The target is peptidylprolyl isomerase: MSCGVALAVSLLLSDPNVALAAAQPPPPAAAPISVASEPLFADIVARSGALKIVVQGWIDAGLMNQADFAAGPVFTGFKAQAAELAASDLQGHLILKERGTDGDLKCILRGISEDMPKKVAAIEAAATPAERRVAMDELAYLLNDNVEVITAPPQPEV

The starting nanobody, numbered sequentially rather than by an antibody scheme: EVQLVESGGGLVQPGRSLTLSCAASGFTIDGGIMGWYRQAPGKQRELVAAILRDYSGLADSVKGRFTISRDNAKNSIYLQMNSLRPEDTALYYCARMGSRGFPGDTVWGQGTQVTVSS

Predicted structure:
């Protein structure tokens, strides 16, 4: 609902003096609410990190070269875990939205929750080892991004 | 009560090996993600290894030296640590990710200390 162009709107709505202050986003600002220690967000971080290195393990073991990889129990078990992670990302979005926290994190978590099943489906749909490798790489990147957006200090936009 | 108990830590010289054990009670490890994490003084907790069913992953910093394994009969996971280095010194935690996705559903152990020094 409030995700999308909120970043650009907040910059345009400021008067000149407030705009100059807003153009100086402090990375260690005490005003940003860190949620990394809250149980839900700590669980997202732990689970997303673990799933990421499992996917990297598939890549290291050459499993993209197995045409029936996505039909096997390893991927089926992973898919269930990824779906639960996506639901947790959505819950994180809803909690931050309810608090009225207007930072980028709530919008990023919704985006990750929507992208997670798409990245998993790309592994299922891959017709070649090269396509499967790309799908695995993109999933690992998304899982890592999920960790980074919760645990890293706020970063400049762009 | 759901519980994870780590053991096997200790003081060892560089180049030596240790095996860490993590025994689970109150749940069966077969269905979820299990992992090893470590935290050195003044550092953030970092993931070392994770296992889901028969497949595992290792952090880049430990690939080729560490192995994670699972023994369903003992309801336990293990971390085999070979060629230990001083930078492996940390408190090592076992964790289980919940299968239902509840907030706070991750179970952590108390940790076992590994110290690698001459």
């Amino acid at each position: 609902m409030s995700c999308g162009v909120a970043l650009a709107v907040s910059l345009l709505l400021s008067d000149p003096n407030v705009a100059l202050a807003a153009a100086q986003p402090p990375p260690p600002a005490a005003a940003p609410i860190s949620v990394a220690s809250e149980p839900l967000f700590a669980d997202i971080v732990a689970r997303s990190g673990a799933l990421k290195i499992v996917v990297q393990g598939w890549i290291d073991a050459g499993l993209m070269n197995q045409a029936d990889f996505a039909a096997g129990p390893v991927f089926t078990g992973f898919k269930a875990q990824a779906a639960e992670l996506a639901a947790s990302d959505l819950q994180g979005h809803l909690i931050l939205k309810e608090r009225g926290t207007d930072g980028d994190l709530k919008c990023i978590l919704r985006g990750i929750s929507e992208d997670m099943p798409k990245k998993v489906a790309a592994i299922e749909a891959a017709a070649t080892p090269a396509e499967r490798r790309v799908a695995m790489d993109e999933l690992a990147y998304l899982l890592n991004d999920n960790v980074e957006v919760i645990t890293a200090p706020p970063q400049p936009e762009v | 009560e759901v519980q994870l108990v780590e053991s096997g830590g200790g003081l060892v010289q560089p180049g030596r090996s240790l095996t860490l054990s993590c025994a689970a009670s109150g749940f069966t490890i077969d269905g979820g993600i299990m992992g090893w994490y470590r935290q050195a003084p003044g550092k953030q907790r970092e993931l070392v290894a994770a296992i889901l069913r028969d497949y595992s992953g290792l952090a880049d910093s430990v690939k080729g030296r560490f192995t994670i394994s699972r023994d369903n009969a003992k309801n336990s996971i293990y971390l085999q640590m070979n060629s230990l280095r001083p930078e492996d010194t940390a408190l090592y935690y076992c964790a289980r990710m919940g299968s239902r996705g509840f907030p706070g559903d991750t179970v952590w152990g108390q940790g076992t200390q590994v110290t690698v020094s001459s």

Every structure and binding outcome here is a computational prediction, not a laboratory measurement.

## Step 1: Positions 57 and 100

What does Gly57→Pro/Arg100→Ser do to the binder? It is predicted to impair binding severely. The binder's Gly57, in CDR2, lightly touches target Ile53, Val54 and Gly57, while the backbone of Arg100, in CDR3, hydrogen-bonds to target Glu84. Proline may strain CDR2, but the variant has no reliable pose to inspect. The starting sequence remains the working design.

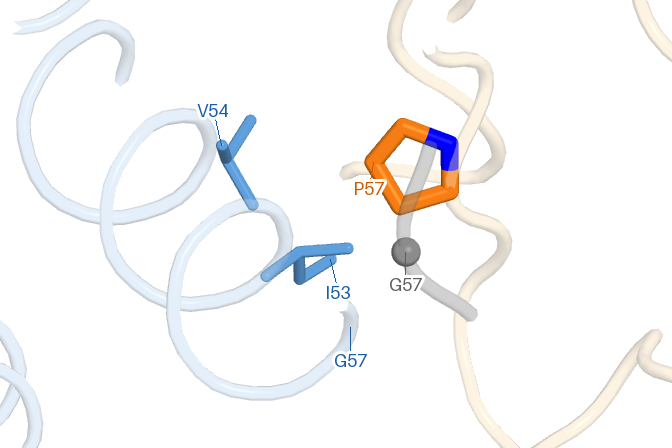
Gly57→Pro, with the old residue in gray, the new in orange, and target Ile53, Val54 and Gly57 in blue. Throughout, dashed lines are the polar contacts of just the one model drawn; some don't hold up in repeat predictions, and the text doesn't count them.

## Step 2: Positions 57 and 103

How does Gly57→Asn/Pro103→Thr fare? Predicted affinity is much lower. Asn57 packs against target Ile53 and Gly57 and hydrogen-bonds to the Ile53 backbone. In CDR3, however, Thr103 loses proline's contact with target Leu40, and the binder shifts. New local contacts need not mean a better complex.

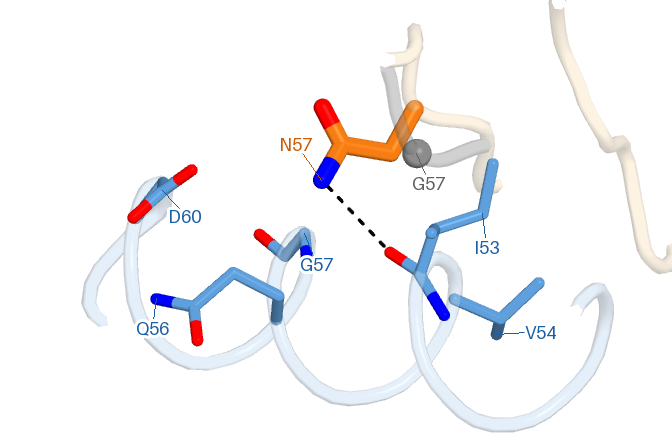
Gly57→Asn beside target Ile53, Val54 and Gly57.

## Step 3: Positions 98 and 102

What about Gly98→Gln/Phe102→Tyr, both in CDR3? Predicted binding hardly changes, so neither is kept. Gln98 preserves glycine's hydrogen bond to target Arg47, which uses the binder's backbone. Tyr102 gives up only a glancing contact with target Asp43.

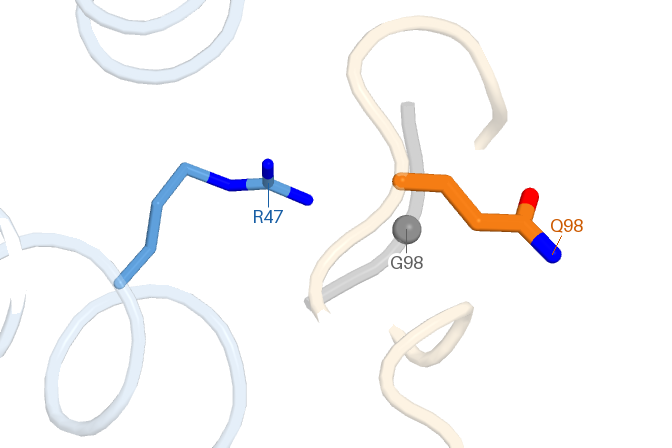
Gly98→Gln next to target Arg47.

## Step 4: Positions 52 and 103

How does the complex respond to Leu52→Arg/Pro103→Leu? The pair is predicted to destabilize it greatly, leaving no trustworthy pose. CDR2's Leu52 normally rests against target Phe78 and Gln81, where burying a charge could be costly. Removing the proline that meets target Leu40 may also contribute.

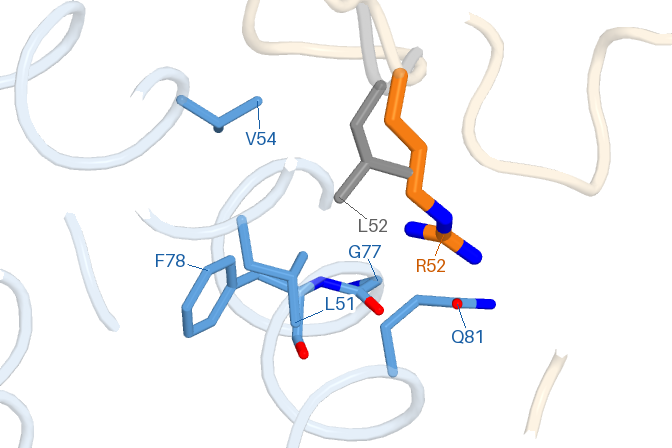
Leu52→Arg, overlaid on the earlier pose, near target Phe78 and Gln81.

## Step 5: Positions 97 and 103

What follows from Met97→Asp/Pro103→His? This variant is expected to be a far weaker binder. CDR3's Met97 lies against target Ala46 and Arg47, whereas Asp97, in a shifted pose, meets Ile53 and forms a salt bridge with Lys52. His103 finds no lasting partner. Binder Ala50 also loses target Ala50 and Ile53, and binder Tyr55 loses Val74. The salt bridge apparently cannot repay so much lost packing.

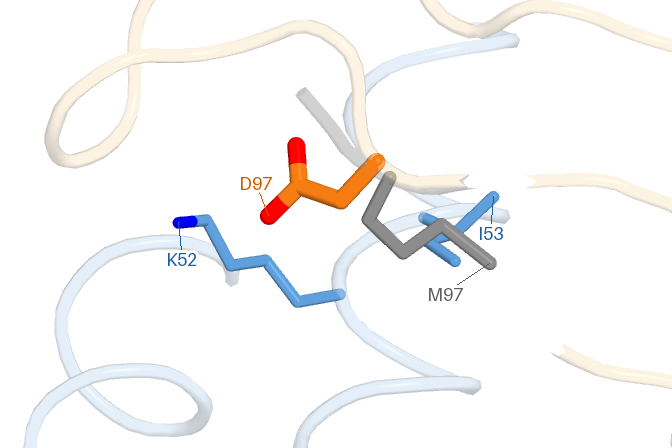
Met97→Asp near target Lys52 and Ile53, with the old binder overlaid on the new pose.

## Step 6: Positions 33 and 99

Does Ile33→Ser/Ser99→Arg help or hurt? It is expected to hurt badly. Ile33, in CDR1, packs against target Leu51 and Gln81, while CDR3's Ser99 only brushes Gln81 and Glu84. A small, polar serine probably cannot replace isoleucine's packing, though without a dependable pose the cause stays open.

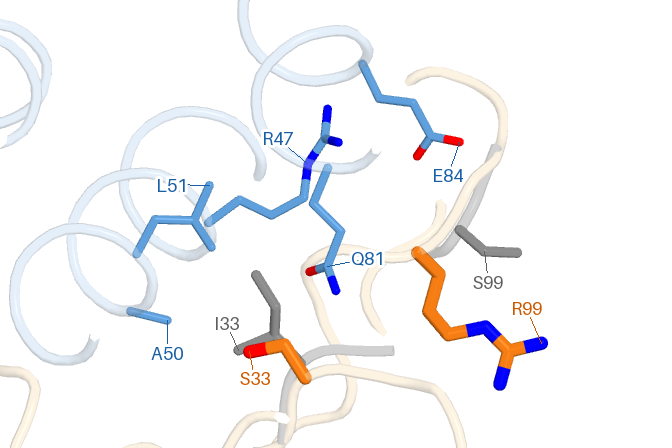
Ile33→Ser/Ser99→Arg near target Leu51, Gln81 and Glu84.

## Step 7: Positions 53 and 98

What do two aromatic residues, Arg53→Phe/Gly98→Trp, bring? Predicted affinity stays about level, and the working design stands. Phe53 firms up a faint CDR2 contact with target Gly77. Trp98 trades a backbone hydrogen bond to target Arg47 for packing against it, so gains and losses may cancel.

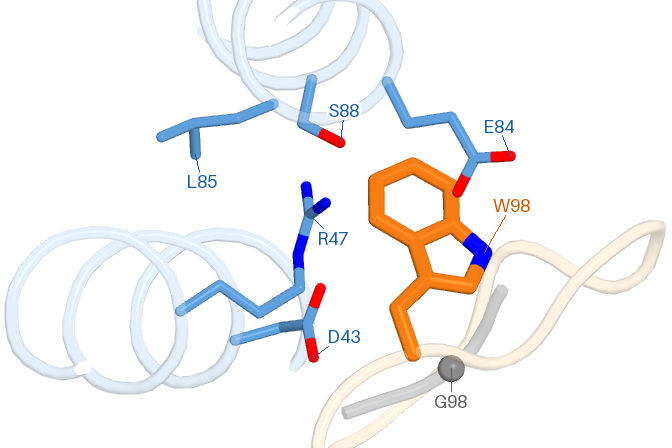
Gly98→Trp among target Asp43, Arg47 and Glu84.

## Step 8: Positions 103 and 105

Where does Pro103→Ser/Asp105→Lys in CDR3 lead? Predicted affinity drops sharply. Ser103 loses the packing against target Leu40, while Lys105 merely grazes target Asp43, replacing an aspartate with no steady contact. Every variant lacking Pro103 so far fares poorly, suggesting that its rigid ring supports the loop, but each carries a second mutation.

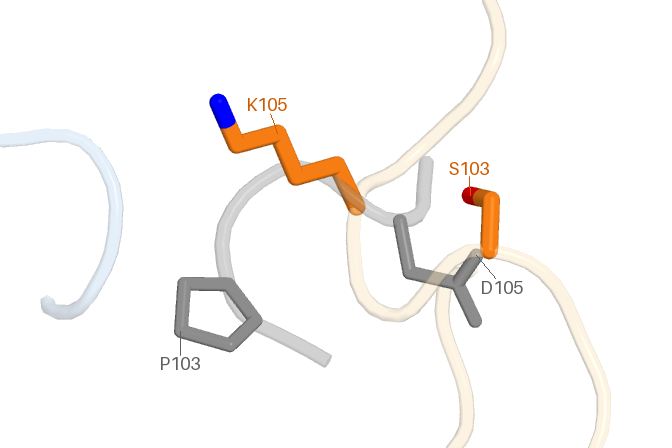
Pro103→Ser/Asp105→Lys, with the old binder overlaid on the new pose and no target residue close enough to show.

## Step 9: Positions 54 and 97

What is the effect of Asp54→Gly/Met97→Ile? It is predicted to improve binding, and both mutations enter the working design. Ile97 keeps methionine's contacts with target Ala46 and Arg47 using a less flexible side chain. CDR2 position 54 has no steady contact before or after, but its neighbor Arg53 now packs against target Gly77. Glycine may let that loop settle, although either mutation could be responsible.

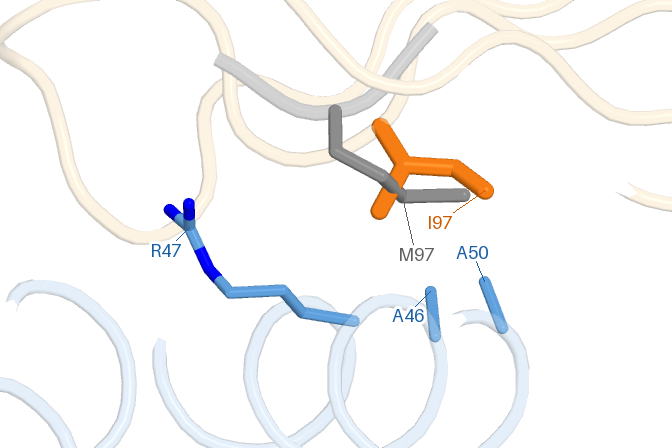
Met97→Ile beside target Ala46, Arg47 and Ala50.

## Step 10: Positions 56 and 97

How does Ser56→Gly/Ile97→Leu compare? Predicted affinity is higher, making this the working design. Leu97 still sits against target Ala46 and Arg47, and CDR2's Gly56 skims target Gly57 as serine does. Binder Gly98 loses a backbone hydrogen bond to target Asp43. These contacts do not explain the gain.

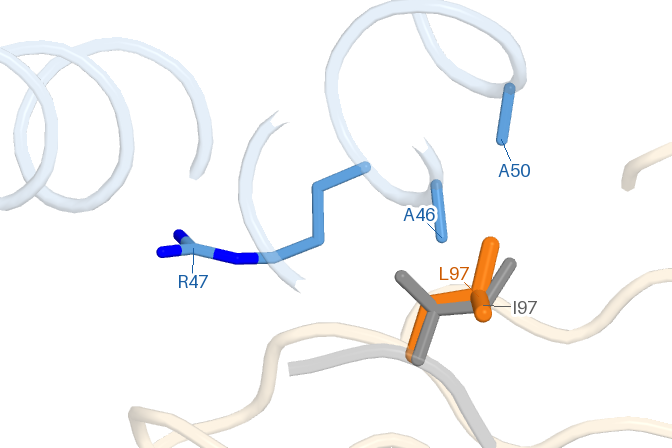
Ile97→Leu beside target Ala46, Arg47 and Ala50.

## Step 11: Positions 33 and 56

What happens with Ile33→Leu/Gly56→Arg? The pair is predicted to impair binding and is dropped. Leu33 retains target Leu51 and Gln81 and adds Ala50, while Arg56 stays in light contact with target Gly57. No lost contact accounts for this; isoleucine's shape or glycine's backbone freedom may matter.

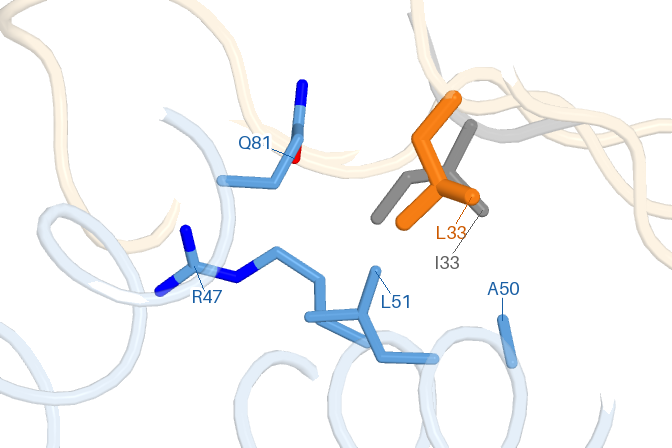
Ile33→Leu near target Ala50, Leu51 and Gln81.

## Step 12: Positions 97 and 98

How does the binder take Leu97→Ile/Gly98→Ser? It is expected to bind about equally well, so the working design stays. Ile97 holds target Ala46 and Arg47, Ser98 turns a light touch on Arg47 into packing, and binder Pro103 regains Leu40. Perhaps offsetting this, binder Leu47 and Ala50 lose target Gly49 and Ile53, respectively.

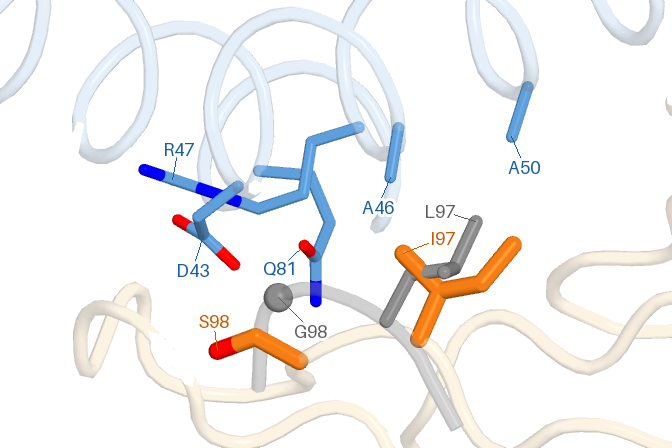
Leu97→Ile/Gly98→Ser near target Asp43, Ala46 and Arg47.

## Step 13: Positions 52 and 97

What comes of two amides, Leu52→Asn/Leu97→Asn? They are predicted to destabilize the complex. Asn52 contacts target Val54 instead of Phe78 and Gln81, and Asn97 keeps Arg47 but loses Ala46. The binder shifts, picking up packing elsewhere but breaking the salt bridge from its framework Lys63 to target Asp60. Asparagine is near leucine in size, so polarity is a plausible cause.

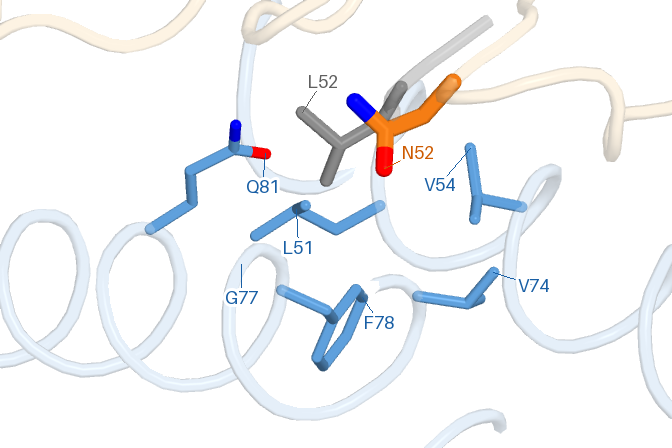
Leu52→Asn among target Val54, Phe78 and Gln81.

## Step 14: Positions 32 and 97

What does Gly32→Tyr/Leu97→Ile change? It is predicted to stabilize the complex, and both mutations join the working design. CDR1's Tyr32, like glycine, only brushes target Gln81. Ile97 keeps target Ala46 and swaps Arg47 for Ala50, while binder Leu47 and Ala50 lose the same contacts as in step 12. That step's neutral result with Ile97 hints that Tyr32 contributes, though its contacts do not show how.

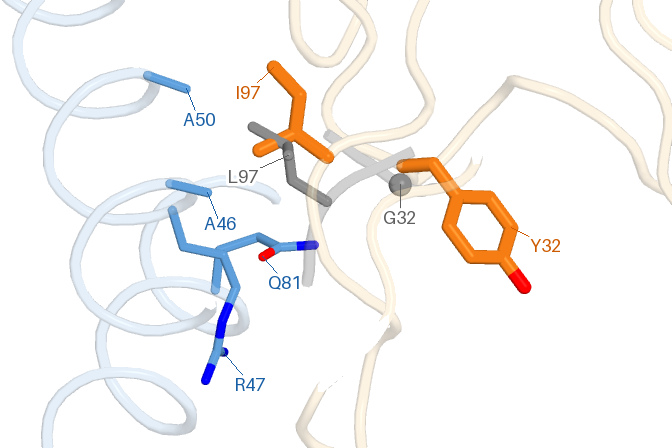
Gly32→Tyr/Leu97→Ile with target Ala46, Arg47, Ala50 and Gln81.

## Step 15: Positions 33 and 52

How does Ile33→Trp/Leu52→Gln turn out? The variant is expected to be a much weaker binder. Trp33 keeps target Leu51 and Gln81 but exchanges Arg47 for Val54. Gln52 gives up leucine's packing against target Val54, Phe78 and Gln81, only grazing Gly77 and Gln81. Binder Gly31 also loses its backbone hydrogen bond to Gln81. Bulk at 33 or polarity at 52 seems to outweigh contacts regained by binder Leu47, Pro103 and Thr106.

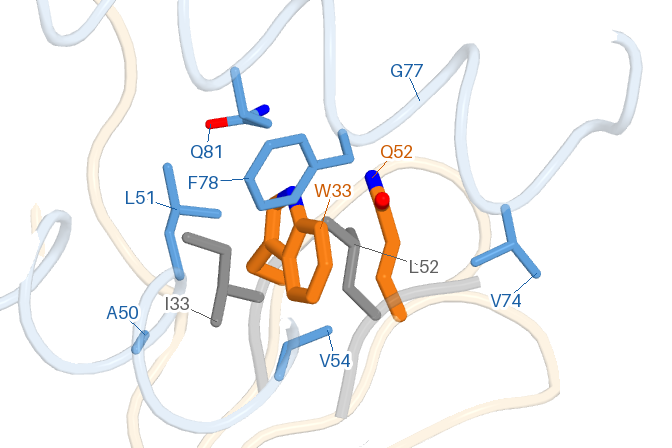
Ile33→Trp/Leu52→Gln among target Leu51, Val54, Phe78 and Gln81.

## What this target wants

The best design is that of step 14, with far higher predicted affinity than the start. It carries Gly32→Tyr/Asp54→Gly/Ser56→Gly/Met97→Ile: EVQLVESGGGLVQPGRSLTLSCAASGFTIDGYIMGWYRQAPGKQRELVAAILRGYGGLADSVKGRFTISRDNAKNSIYLQMNSLRPEDTALYYCARIGSRGFPGDTVWGQGTQVTVSS

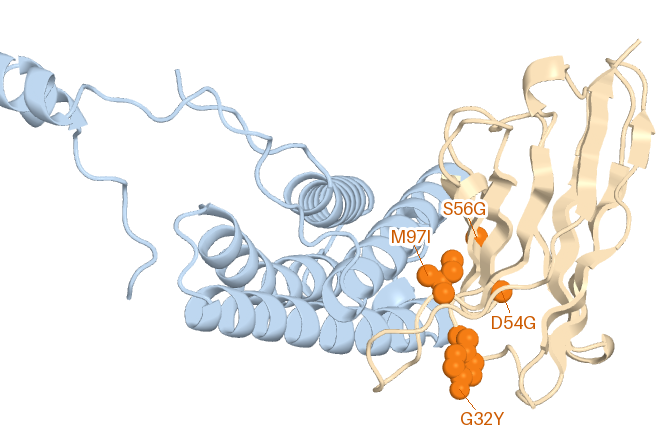
The final complex, with the target pale blue, the binder pale orange and side chains differing from the start as orange spheres.

The predictions favor medium-sized aliphatic side chains against the target's helices: binder Ile33 on Arg47, Leu51 and Gln81; Leu52 on Val54, Phe78 and Gln81; and isoleucine or leucine at 97 by Ala46. Around them, binder Leu47 and Ala50 meet target Ala50, aromatic Tyr55 covers Leu63 and Val74, and Arg53 rests on Gly77. Polar links run from binder Lys63 to Asp60 and from the Gly31 backbone to Gln81.

They also favor keeping Pro103 and designs with Tyr32, Gly54 and Gly56, while position 98 tolerates varied side chains. They disfavor polar or charged residues at 33, 52 and 97, tryptophan at 33, and proline or asparagine at binder position 57. Because the mutations come in pairs, each single-position preference remains an inference.